# Reading an antibody interface on a ClpX-type ZB domain protein

An arginine stands in the middle of a helix, among small, nonpolar neighbours, offering both a positive charge and a long flank to lean on. It marks our site on a ClpX-type ZB domain-containing protein from a Candidatus Melainabacteria bacterium. The binder is an antibody Fv, with VH and VL each numbered sequentially. Every structure here, and every gain, loss or tie, is a computed estimate rather than a measurement.

Target: MKEELIWALVFDYPRVYIGARRKYEMASFQGISCGDGWESIVRWLSAGIERLIEQEPEEEREFYRCIEVRERFGGLEFYMNDATPEMAKLVRVAVAESFCHCEFCGNPGSLRQDGRRGAKTLCDACRGKVVVLPLATQVPTPLS

Starting design: VH: EVQLVESGGGLVQPGGSLRLSCAASGLTLSDYTMRWVRQAPGKGLEWVSLITQRGRAYYADSVKGRFIISRHNSKNILYLQMNSLRAEDTAVYFCARDAYNTFTDVWGQGTAVTVSA VL: DIQLTQSPSFLSASVGDRVTITCRASQGVHRVLAWYQQKPGRAPKLLIYAASNLQSGVPSRFSGSGSGTVFTLTISSLQPEDFATYYCQQDYDKPYTFGQGTKLEIK

Predicted complex (target, then binder):
């Protein structure tokens, strides 16, 4: 995601993205590495979680922070340090929604095979475009 | 590969207790939300409990207050402590994994629990 | 609680047939619905997640569609190994309920 969009999300939702301003012993904020096409989904989700965090006791709020936002296996991954059932519900809605929107442009899309990059959710216009991905950071995957 | 193996099922009298175990290999349990799902003989599937990556536990109303989900991180074992057992708890119990905010993708083969006088 | 009602509860079909199973939710679950296959004496197997996404290793004859309250699982050309019971599950709100199941018998 473009840095300007990331900064806007971090600025607009300071409780969700508190890890961008405060260093934690474990589970530091890793950033937002999905495409720009999912910005509106991430924004909707961030707004909902921000509101839910405000309903928690002040001493517990920082436990409910975002660690990383990325694409995995063609869908959105919104990884939190911890989540209440209501927060997790919003995450599951956002993840499910991401599978029908192009990761790069946000137009209607579907899960497709994209050569060396594996499965991606793309529209026809973005399919086959060369995308330079950042070097992957080591994170747990379901395939180990 | 990734594998979940349940154990600890058996025959128990009403009011009794059992502890089910789910040993994991090829995955670290604390990286995932883990679930218990049960199936009574000839019946459908019923969600029982889950434990989040952080260790928060949630239960179906039918077992709340009687069942305790937990895990031992260094042993990589998920547990279900079942207390005050009733005949309606008779089922095959499956442990299962939720992968990265997706749906339940890995299941064990189950362990049978029979609650009978 | 969100109830899931599957139709039909029992289905008999021939190899090569197109089969459709419907799951209806008592409340909207967006696209947070999965389909499982279970053979007798075995664990459930994930087929479809997020209403329409095919799980890795599942044959392409399986497909899913729907959002909100009505969902379908389709098998485009039934094979002998597809004899099983099929369950939908919503993972939107706890308790994470399953449909009552659809038992598919091959003629």
């Amino acid at each position: 995601m473009k840095e300007e969009l990331i900064w806007a999300l971090v600025f607009d939702y300071p409780r969700v993205y508190i890890g961008a301003r405060r260093k934690y012993e474990m589970a530091s904020f890793q950033g937002i590495s999905c495409g720009d096409g999912w910005e509106s989904i991430v924004r909707w989700l961030s707004a909902g979680i921000e509101r839910l965090i405000e309903q928690e006791p002040e001493e517990e709020r920082e436990f409910y922070r975002c660690i990383e936002v990325r694409e995995r296996f063609g869908g959105l991954e919104f990884y939190m340090n911890d989540a209440t059932p209501e927060m997790a519900k919003l995450v599951r809605v956002a993840v499910a929604e991401s599978f029908c929107h192009c990761e790069f442009c946000g137009n209607p899309g579907s899960l497709r095979q994209d050569g060396r990059r594996g499965a991606k959710t793309l529209c026809d216009a973005c399919r086959g475009k060369v995308v330079v991905l950042p070097l992957a950071t080591q994170v747990p995957t379901p395939l180990s | 590969e990734v594998q979940l193996v349940e154990s600890g099922g058996g025959l128990v009298q009403p009011g009794g207790s059992l502890r089910l175990s789910c040993a994991a290999s090829g995955l670290t349990l604390s990286d995932y939300t883990m679930r218990w799902v049960r199936q009574a003989p000839g019946k459908g599937l019923e969600w029982v409990s889950l434990i989040t990556q952080r260790g928060r536990a949630y239960y179906a109303d039918s077992v709340k207050g009687r069942f305790i989900i937990s895990r031992h991180n260094s042993k990589n074992i998920l547990y279900l402590q079942m207390n005050s057992l009733r005949a309606e708890d008779t089922a095959v119990y499956f442990c299962a994994r939720d992968a990265y905010n997706t749906f339940t993708d890995v299941w064990g083969q189950g362990t049978a629990v029979t609650v009978s006088a | 609680d969100i109830q899931l009602t599957q139709s039909p509860s029992f289905l008999s079909a021939s190899v090569g047939d197109r089969v459709t199973i419907t799951c209806r939710a008592s409340q909207g679950v967006h696209r947070v619905l999965a389909w499982y296959q279970q053979k007798p004496g075995r664990a459930p197997k994930l087929l479809i997640y997020a209403a329409s996404n095919l799980q890795s290793g599942v044959p392409s004859r399986f497909s899913g569609s729907g959002s909100g309250t009505v969902f379908t699982l389709t098998i485009s050309s039934l094979q002998p190994e597809d004899f099983a019971t099929y369950y939908c599950q919503q993972d939107y709100d706890k308790p994470y309920t399953f449909g009552q199941g659809t038992k598919l018998e091959i003629k």

At the start, VL lies along the helix from target K89 through R92 to C100, while VH reaches target Y64, E77, D82 and P85. Each design adds edits to the best design so far and is compared with it.

## Design 1

Q: What do VH R97K in CDR-H3 and VL Y49K in the framework do?

A: The predicted effect is neutral, so the starting design stays. VH 97 has no lasting target contact with either residue. VL K49 rests on target F99 as the tyrosine does, perhaps because lysine's carbon chain can stand in for the ring.

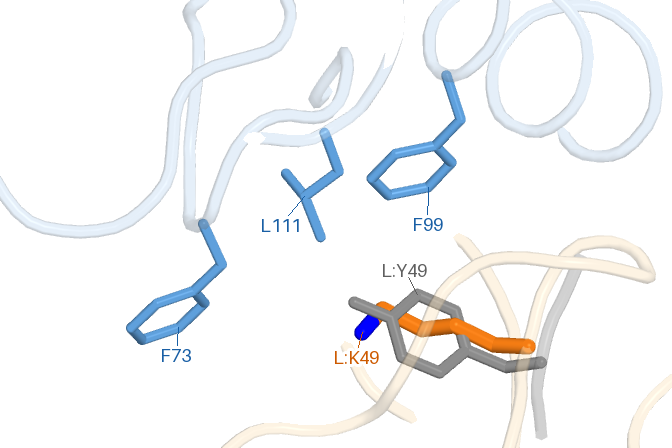
VL Y49K near target F73, F99 and L111, with the old side chain gray, the new one orange and target residues blue. Throughout, dashed lines are the polar contacts of just the one model drawn; the text goes by what most predictions agree on, which may be fewer bonds.

## Design 2

Q: How about VH A99D in CDR-H3 with VL R31K in CDR-L1?

A: Predicted affinity is higher, and both edits carry forward. VH D99 brushes target R72, where alanine has no steady partner, and VL K31 keeps the arginine's contact with target C100. Elsewhere, VH N101 gains target V95, while VL Y92 loses a backbone hydrogen bond to target R92. These small shifts don't clearly explain the gain.

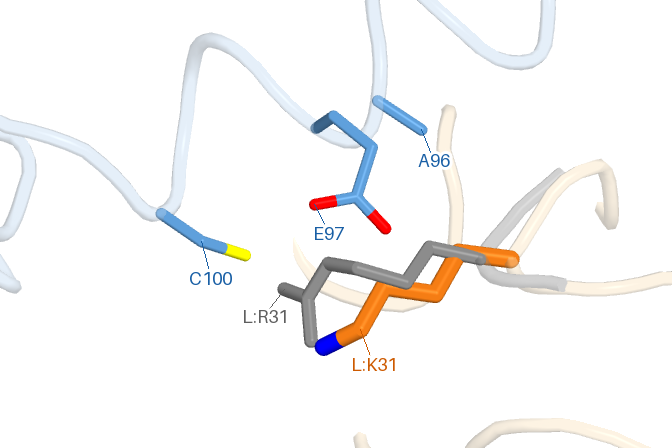
VL R31K beside target A96, E97 and C100.

## Design 3

Q: What happens with VH T104N in CDR-H3 and VL N53I in CDR-L2?

A: The predicted effect is positive, making this the best design so far. VL N53 touches target F99, whereas isoleucine reaches both F99 and L111, a plausible match of nonpolar surfaces. VH 104 stays off the target, though its edit may contribute indirectly. VH R54 also gains a salt bridge to target E60, and VH N101 leaves target V95.

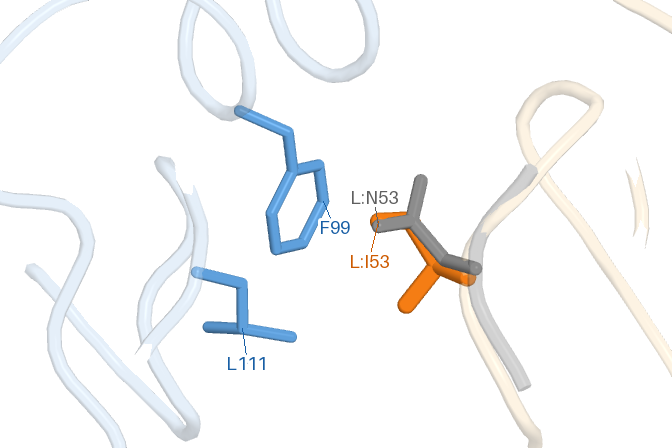
VL N53I with target F99 and L111.

## Design 4

Q: What if VH D99A and VL I53N restore two starting residues?

A: Predicted affinity is far lower, so both edits are dropped. VH 99 loses a faint contact with target Y79. VL N53 still touches target F99 and hydrogen-bonds to its backbone, but gives up L111. The pose shifts, and VH Q53 loses target D82. Nonpolar cover may matter more here than a hydrogen bond, although either reversal could be responsible.

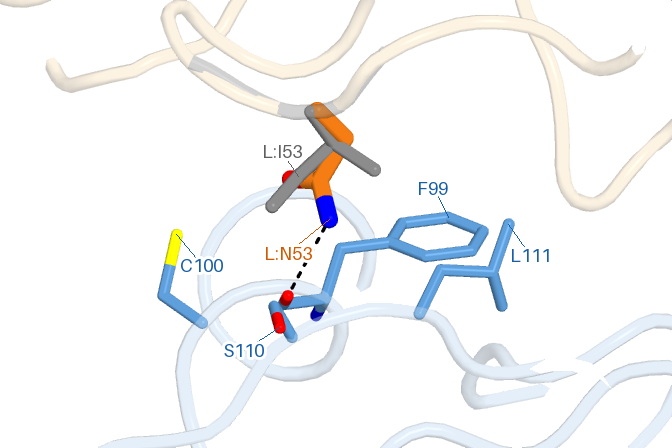
VL I53N near target F99, C100, S110 and L111, with the earlier binder overlaid.

## Design 5

Q: What comes of VH T102F in CDR-H3 and VL V29I in CDR-L1?

A: Predicted affinity is about the same, and neither edit is kept. VH F102 reaches target R72, F73 and E77, which threonine does not, while VL 29 remains out of contact. VL H30 stops leaning on target E97, and the salt bridge to target E60 passes from VH R54 to VH R56. Extra contact need not improve a design.

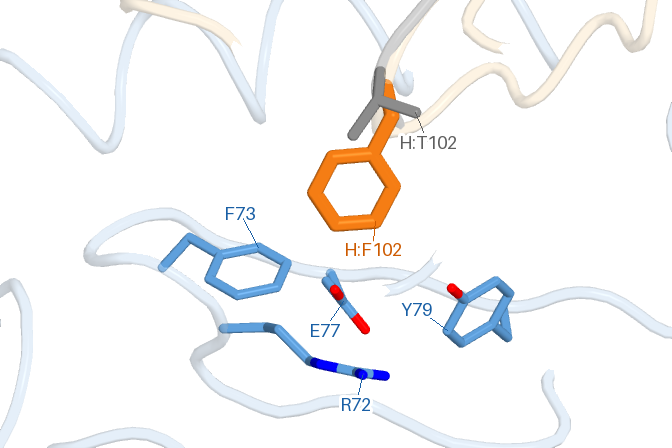
VH T102F among target R72, F73, E77 and Y79.

## Design 6

Q: How does CDR-L3 take VL D91Y and VL D93S?

A: This is a poorer predicted binder, and it is set aside. VL Y91 keeps the aspartate's contact and backbone hydrogen bond with target R92. VL S93 only grazes target K89, where aspartate forms a salt bridge, and VL H30 loses target E97. Removing two acids beside two basic target residues is a likely cost.

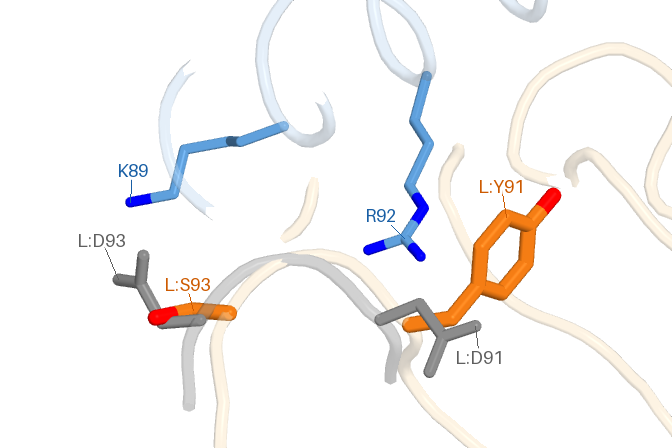
VL D91Y and VL D93S with target K89 and R92.

## Design 7

Q: What follows from VH R54H in CDR-H2 and VL I53L?

A: The predicted effect is strongly negative, so neither stays. VH R54 pairs with target E60 and lies against F63 and D82, while the shorter, mostly neutral histidine just skims D82. VH R56 picks up target E60. VL L53 holds neither target F99 nor L111, hinting that being nonpolar is not enough there.

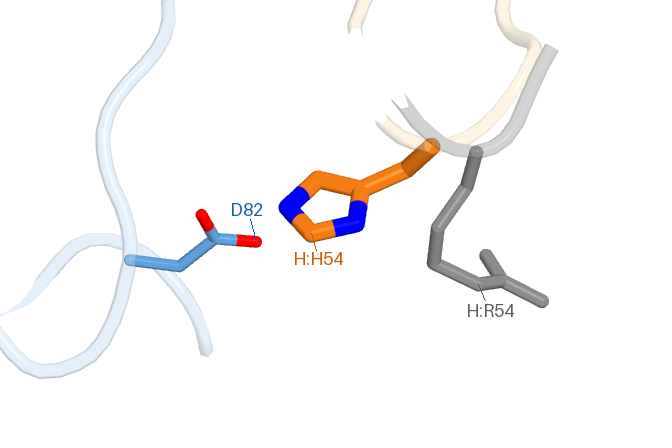
VH R54H near target D82, with the earlier binder overlaid.

## Design 8

Q: And VL I53M together with VL D91K?

A: Predicted affinity is lower, and the pair is dropped. Methionine keeps target F99 and L111, and VL K91 keeps the contact and backbone hydrogen bond with target R92. Placing a positive charge by that arginine may hurt. VH Q53 also loses its hydrogen bond with target D82, so the cause is uncertain.

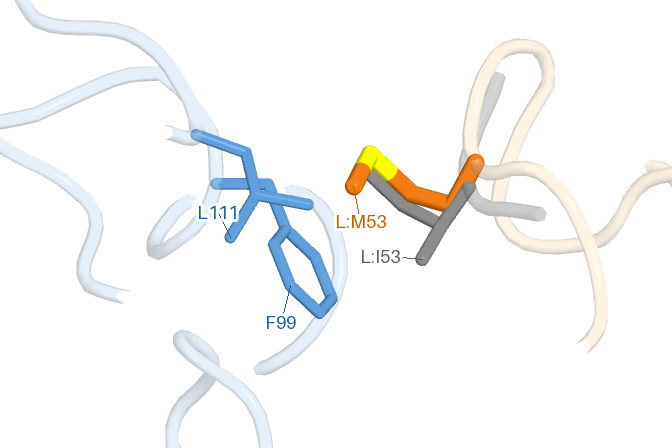
VL I53M with target F99 and L111.

## Design 9

Q: What do VH R54T and the CDR-L2 edit VL A50D bring?

A: They give a far poorer predicted binder, and neither is kept. Threonine loses all of VH R54's contacts with target E60, F63 and D82. VL 50 trades alanine's contact with target A96 for a salt bridge to R92, but in a different pose. An attractive charge pair can come with a worse overall fit.

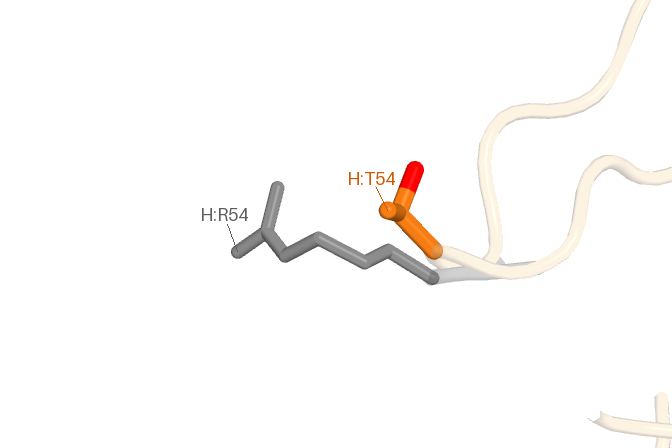
A close-up of VH R54T, with the earlier binder overlaid.

## Design 10

Q: Where do VH R56I in CDR-H2 and VH N101H in CDR-H3 lead?

A: Predicted affinity is much lower, and both are discarded. No reliable pose emerges, so only the old contacts can guide us. VH R56 forms a salt bridge with target E56 and a hydrogen bond with Y64, neither possible for isoleucine's side chain. VH N101 touches target E77 and hydrogen-bonds to the F78 backbone, where histidine may fit awkwardly.

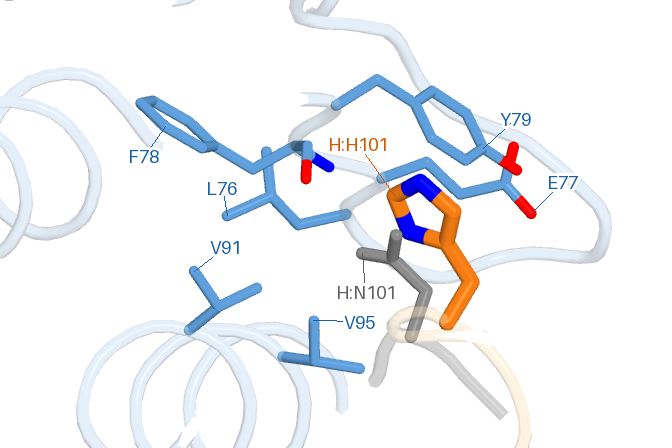
VH N101H laid onto the earlier pose, near target L76, E77, F78, Y79, V91 and V95.

## Design 11

Q: What about VL K31P with VL Y49V?

A: The predicted effect is negative, so the best design so far stands. Proline gives up lysine's contact with target C100 and only brushes A96. Valine loses target F99, which both tyrosine and lysine reach from VL 49. Both new side chains may simply be too short.

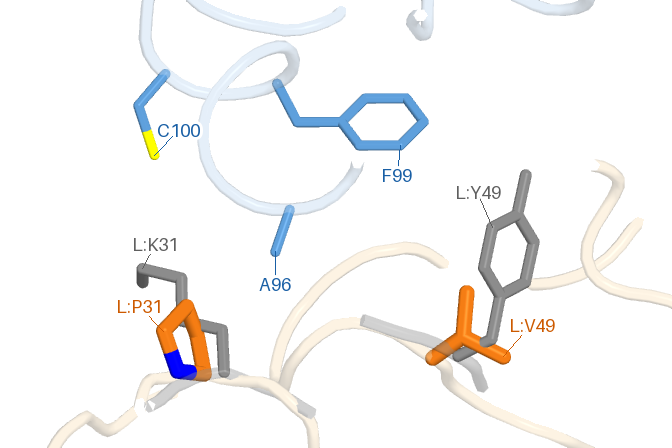
VL K31P and VL Y49V near target A96, F99 and C100.

## Design 12

Q: How do VH D98R in CDR-H3 and VL Y92V in CDR-L3 fare?

A: Predicted affinity is far lower, and the edits are dropped. VH D98's salt bridge with target R92 becomes a probably repulsive meeting of two arginines. VL V92 keeps target K89 but lacks tyrosine's contact with V93. CDR-H2 also loses its links from VH Q53 to target D82 and from VH R54 to target E60.

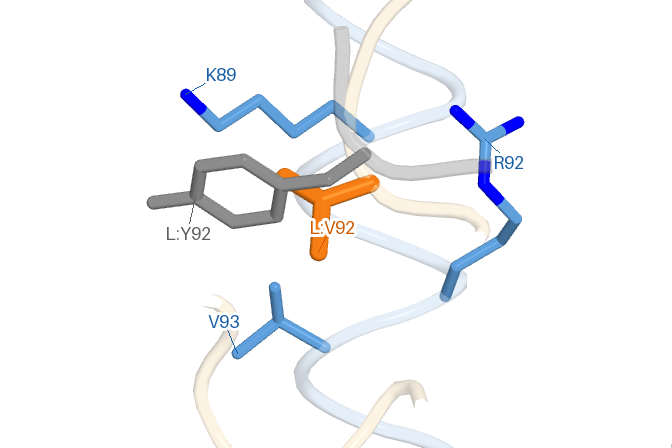
VL Y92V beside target K89, R92 and V93.

## Design 13

Q: What if VH R56Y and VH D98Y put tyrosine at two charged positions?

A: The result is a much poorer predicted binder, with no dependable pose, and it is discarded. Tyrosine cannot reproduce VH R56's salt bridge to target E56 or VH D98's to target R92. Those losses are a plausible cause, though their shares are unknown.

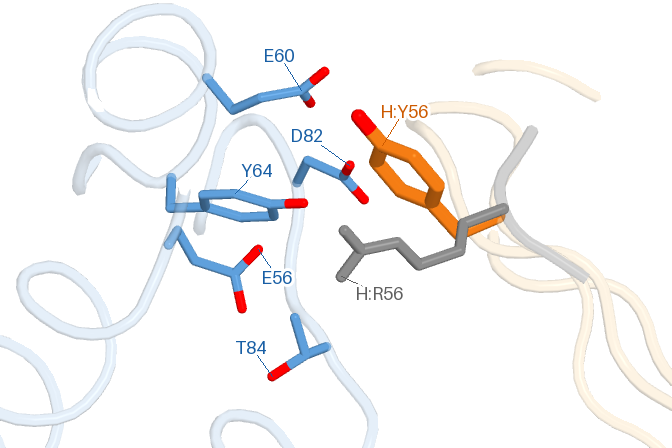
VH R56Y laid onto the earlier pose, near target E56, E60, Y64, D82 and T84.

## Design 14

Q: What is the effect of VH R54W plus VL Y96I in CDR-L3?

A: The predicted effect is sharply negative, and neither edit stays. The complex has no trustworthy pose. VL Y96 only lightly touches target P85 and R92, so suspicion leans toward VH 54, where tryptophan offers bulk but no charge for target E60.

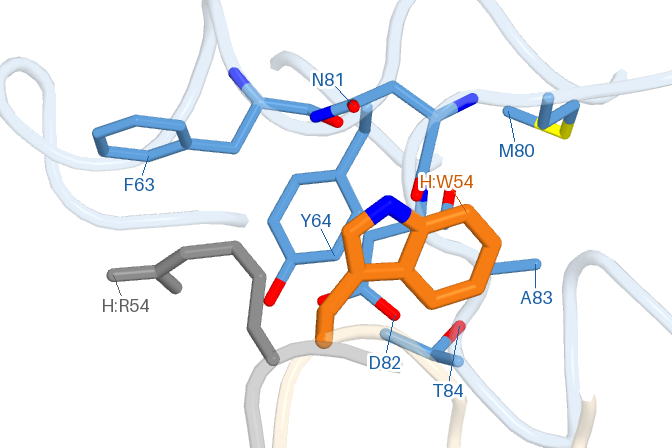
VH R54W laid onto the earlier pose, near target F63, Y64 and M80 through T84.

## Design 15

Q: How do VH Y58L in CDR-H2 and VH D98N compare?

A: Predicted affinity is much lower, so both are left behind. Leucine still rests on target P85, as tyrosine does. Asparagine keeps roughly aspartate's shape but turns the salt bridge with target R92 into a hydrogen bond, suggesting that the charge matters. VH Q53 also loses target D82, and VH Y100 loses its hydrogen bond to the target M80 backbone.

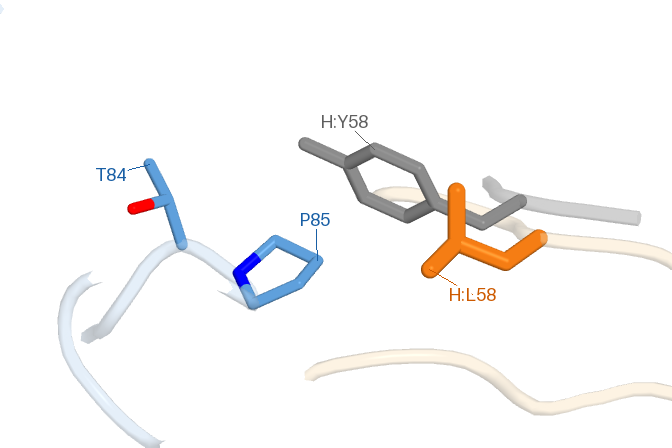
VH Y58L beside target T84 and P85.

## Design 16

Q: What do VH Y100I in CDR-H3 and VL Y92D change?

A: They make a far poorer predicted binder and are dropped. VH Y100 nestles among target A83, A88, V91 and R92 and hydrogen-bonds to the M80 backbone. Isoleucine, shorter and without a hydroxyl, keeps only A88 and V91. VL D92 gains a salt bridge to target K89 but loses V93, and VL H30 loses target E97. The new charge pair apparently cannot repay the losses.

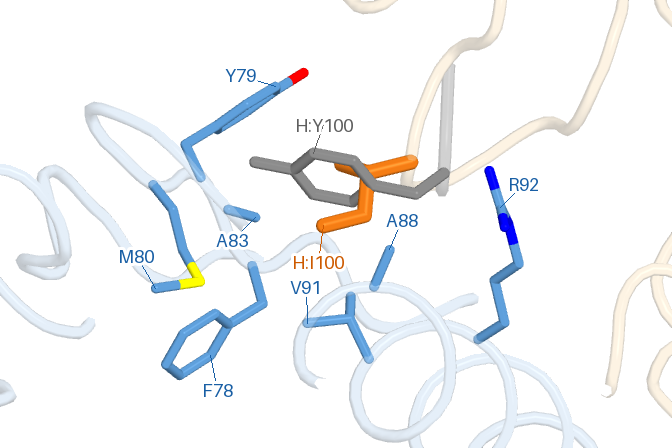
VH Y100I among target F78, Y79, M80, A83, A88, V91 and R92.

## What the predictions favor

Design 3 is the overall best, carrying VH A99D, VH T104N, VL R31K and VL N53I. Its predicted affinity is far higher than the starting design's, and its interface is modelled with confidence.

Final design: VH: EVQLVESGGGLVQPGGSLRLSCAASGLTLSDYTMRWVRQAPGKGLEWVSLITQRGRAYYADSVKGRFIISRHNSKNILYLQMNSLRAEDTAVYFCARDDYNTFNDVWGQGTAVTVSA VL: DIQLTQSPSFLSASVGDRVTITCRASQGVHKVLAWYQQKPGRAPKLLIYAASILQSGVPSRFSGSGSGTVFTLTISSLQPEDFATYYCQQDYDKPYTFGQGTKLEIK

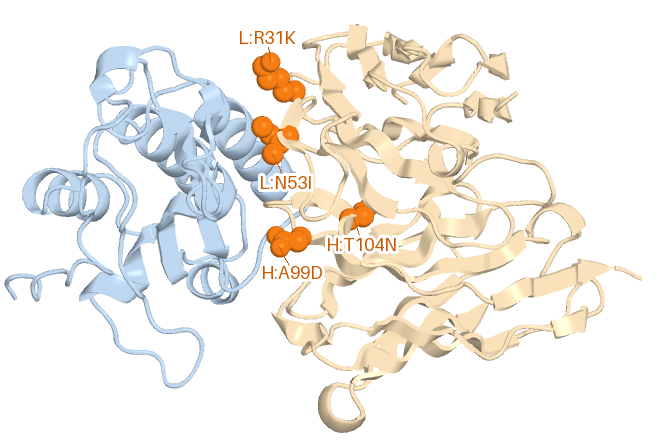
The final complex, with the target pale blue, the binder pale orange and side chains that differ from the start as orange spheres.

Because edits come in pairs, each position's preference is an inference. Around target R92, the predictions favor an acid at VH 98 and a tyrosine at VH 100 that also reaches the target M80 backbone. They favor acids at VL 91 and VL 93, near target R92 and K89, and a tyrosine at VL 92 covering target V93.

At the acidic end of the site, arginines at VH 54 and VH 56 suit target E60 and E56, and every design replacing either has much lower predicted affinity. At the nonpolar end, the predictions favor isoleucine at VL 53 against target F99 and L111, with side chains long enough at VL 49 and VL 31 to reach target F99 and C100.

They argue against adding positive charge near target R92, removing the established salt bridges, or trading well-fitted nonpolar contacts for a new polar one.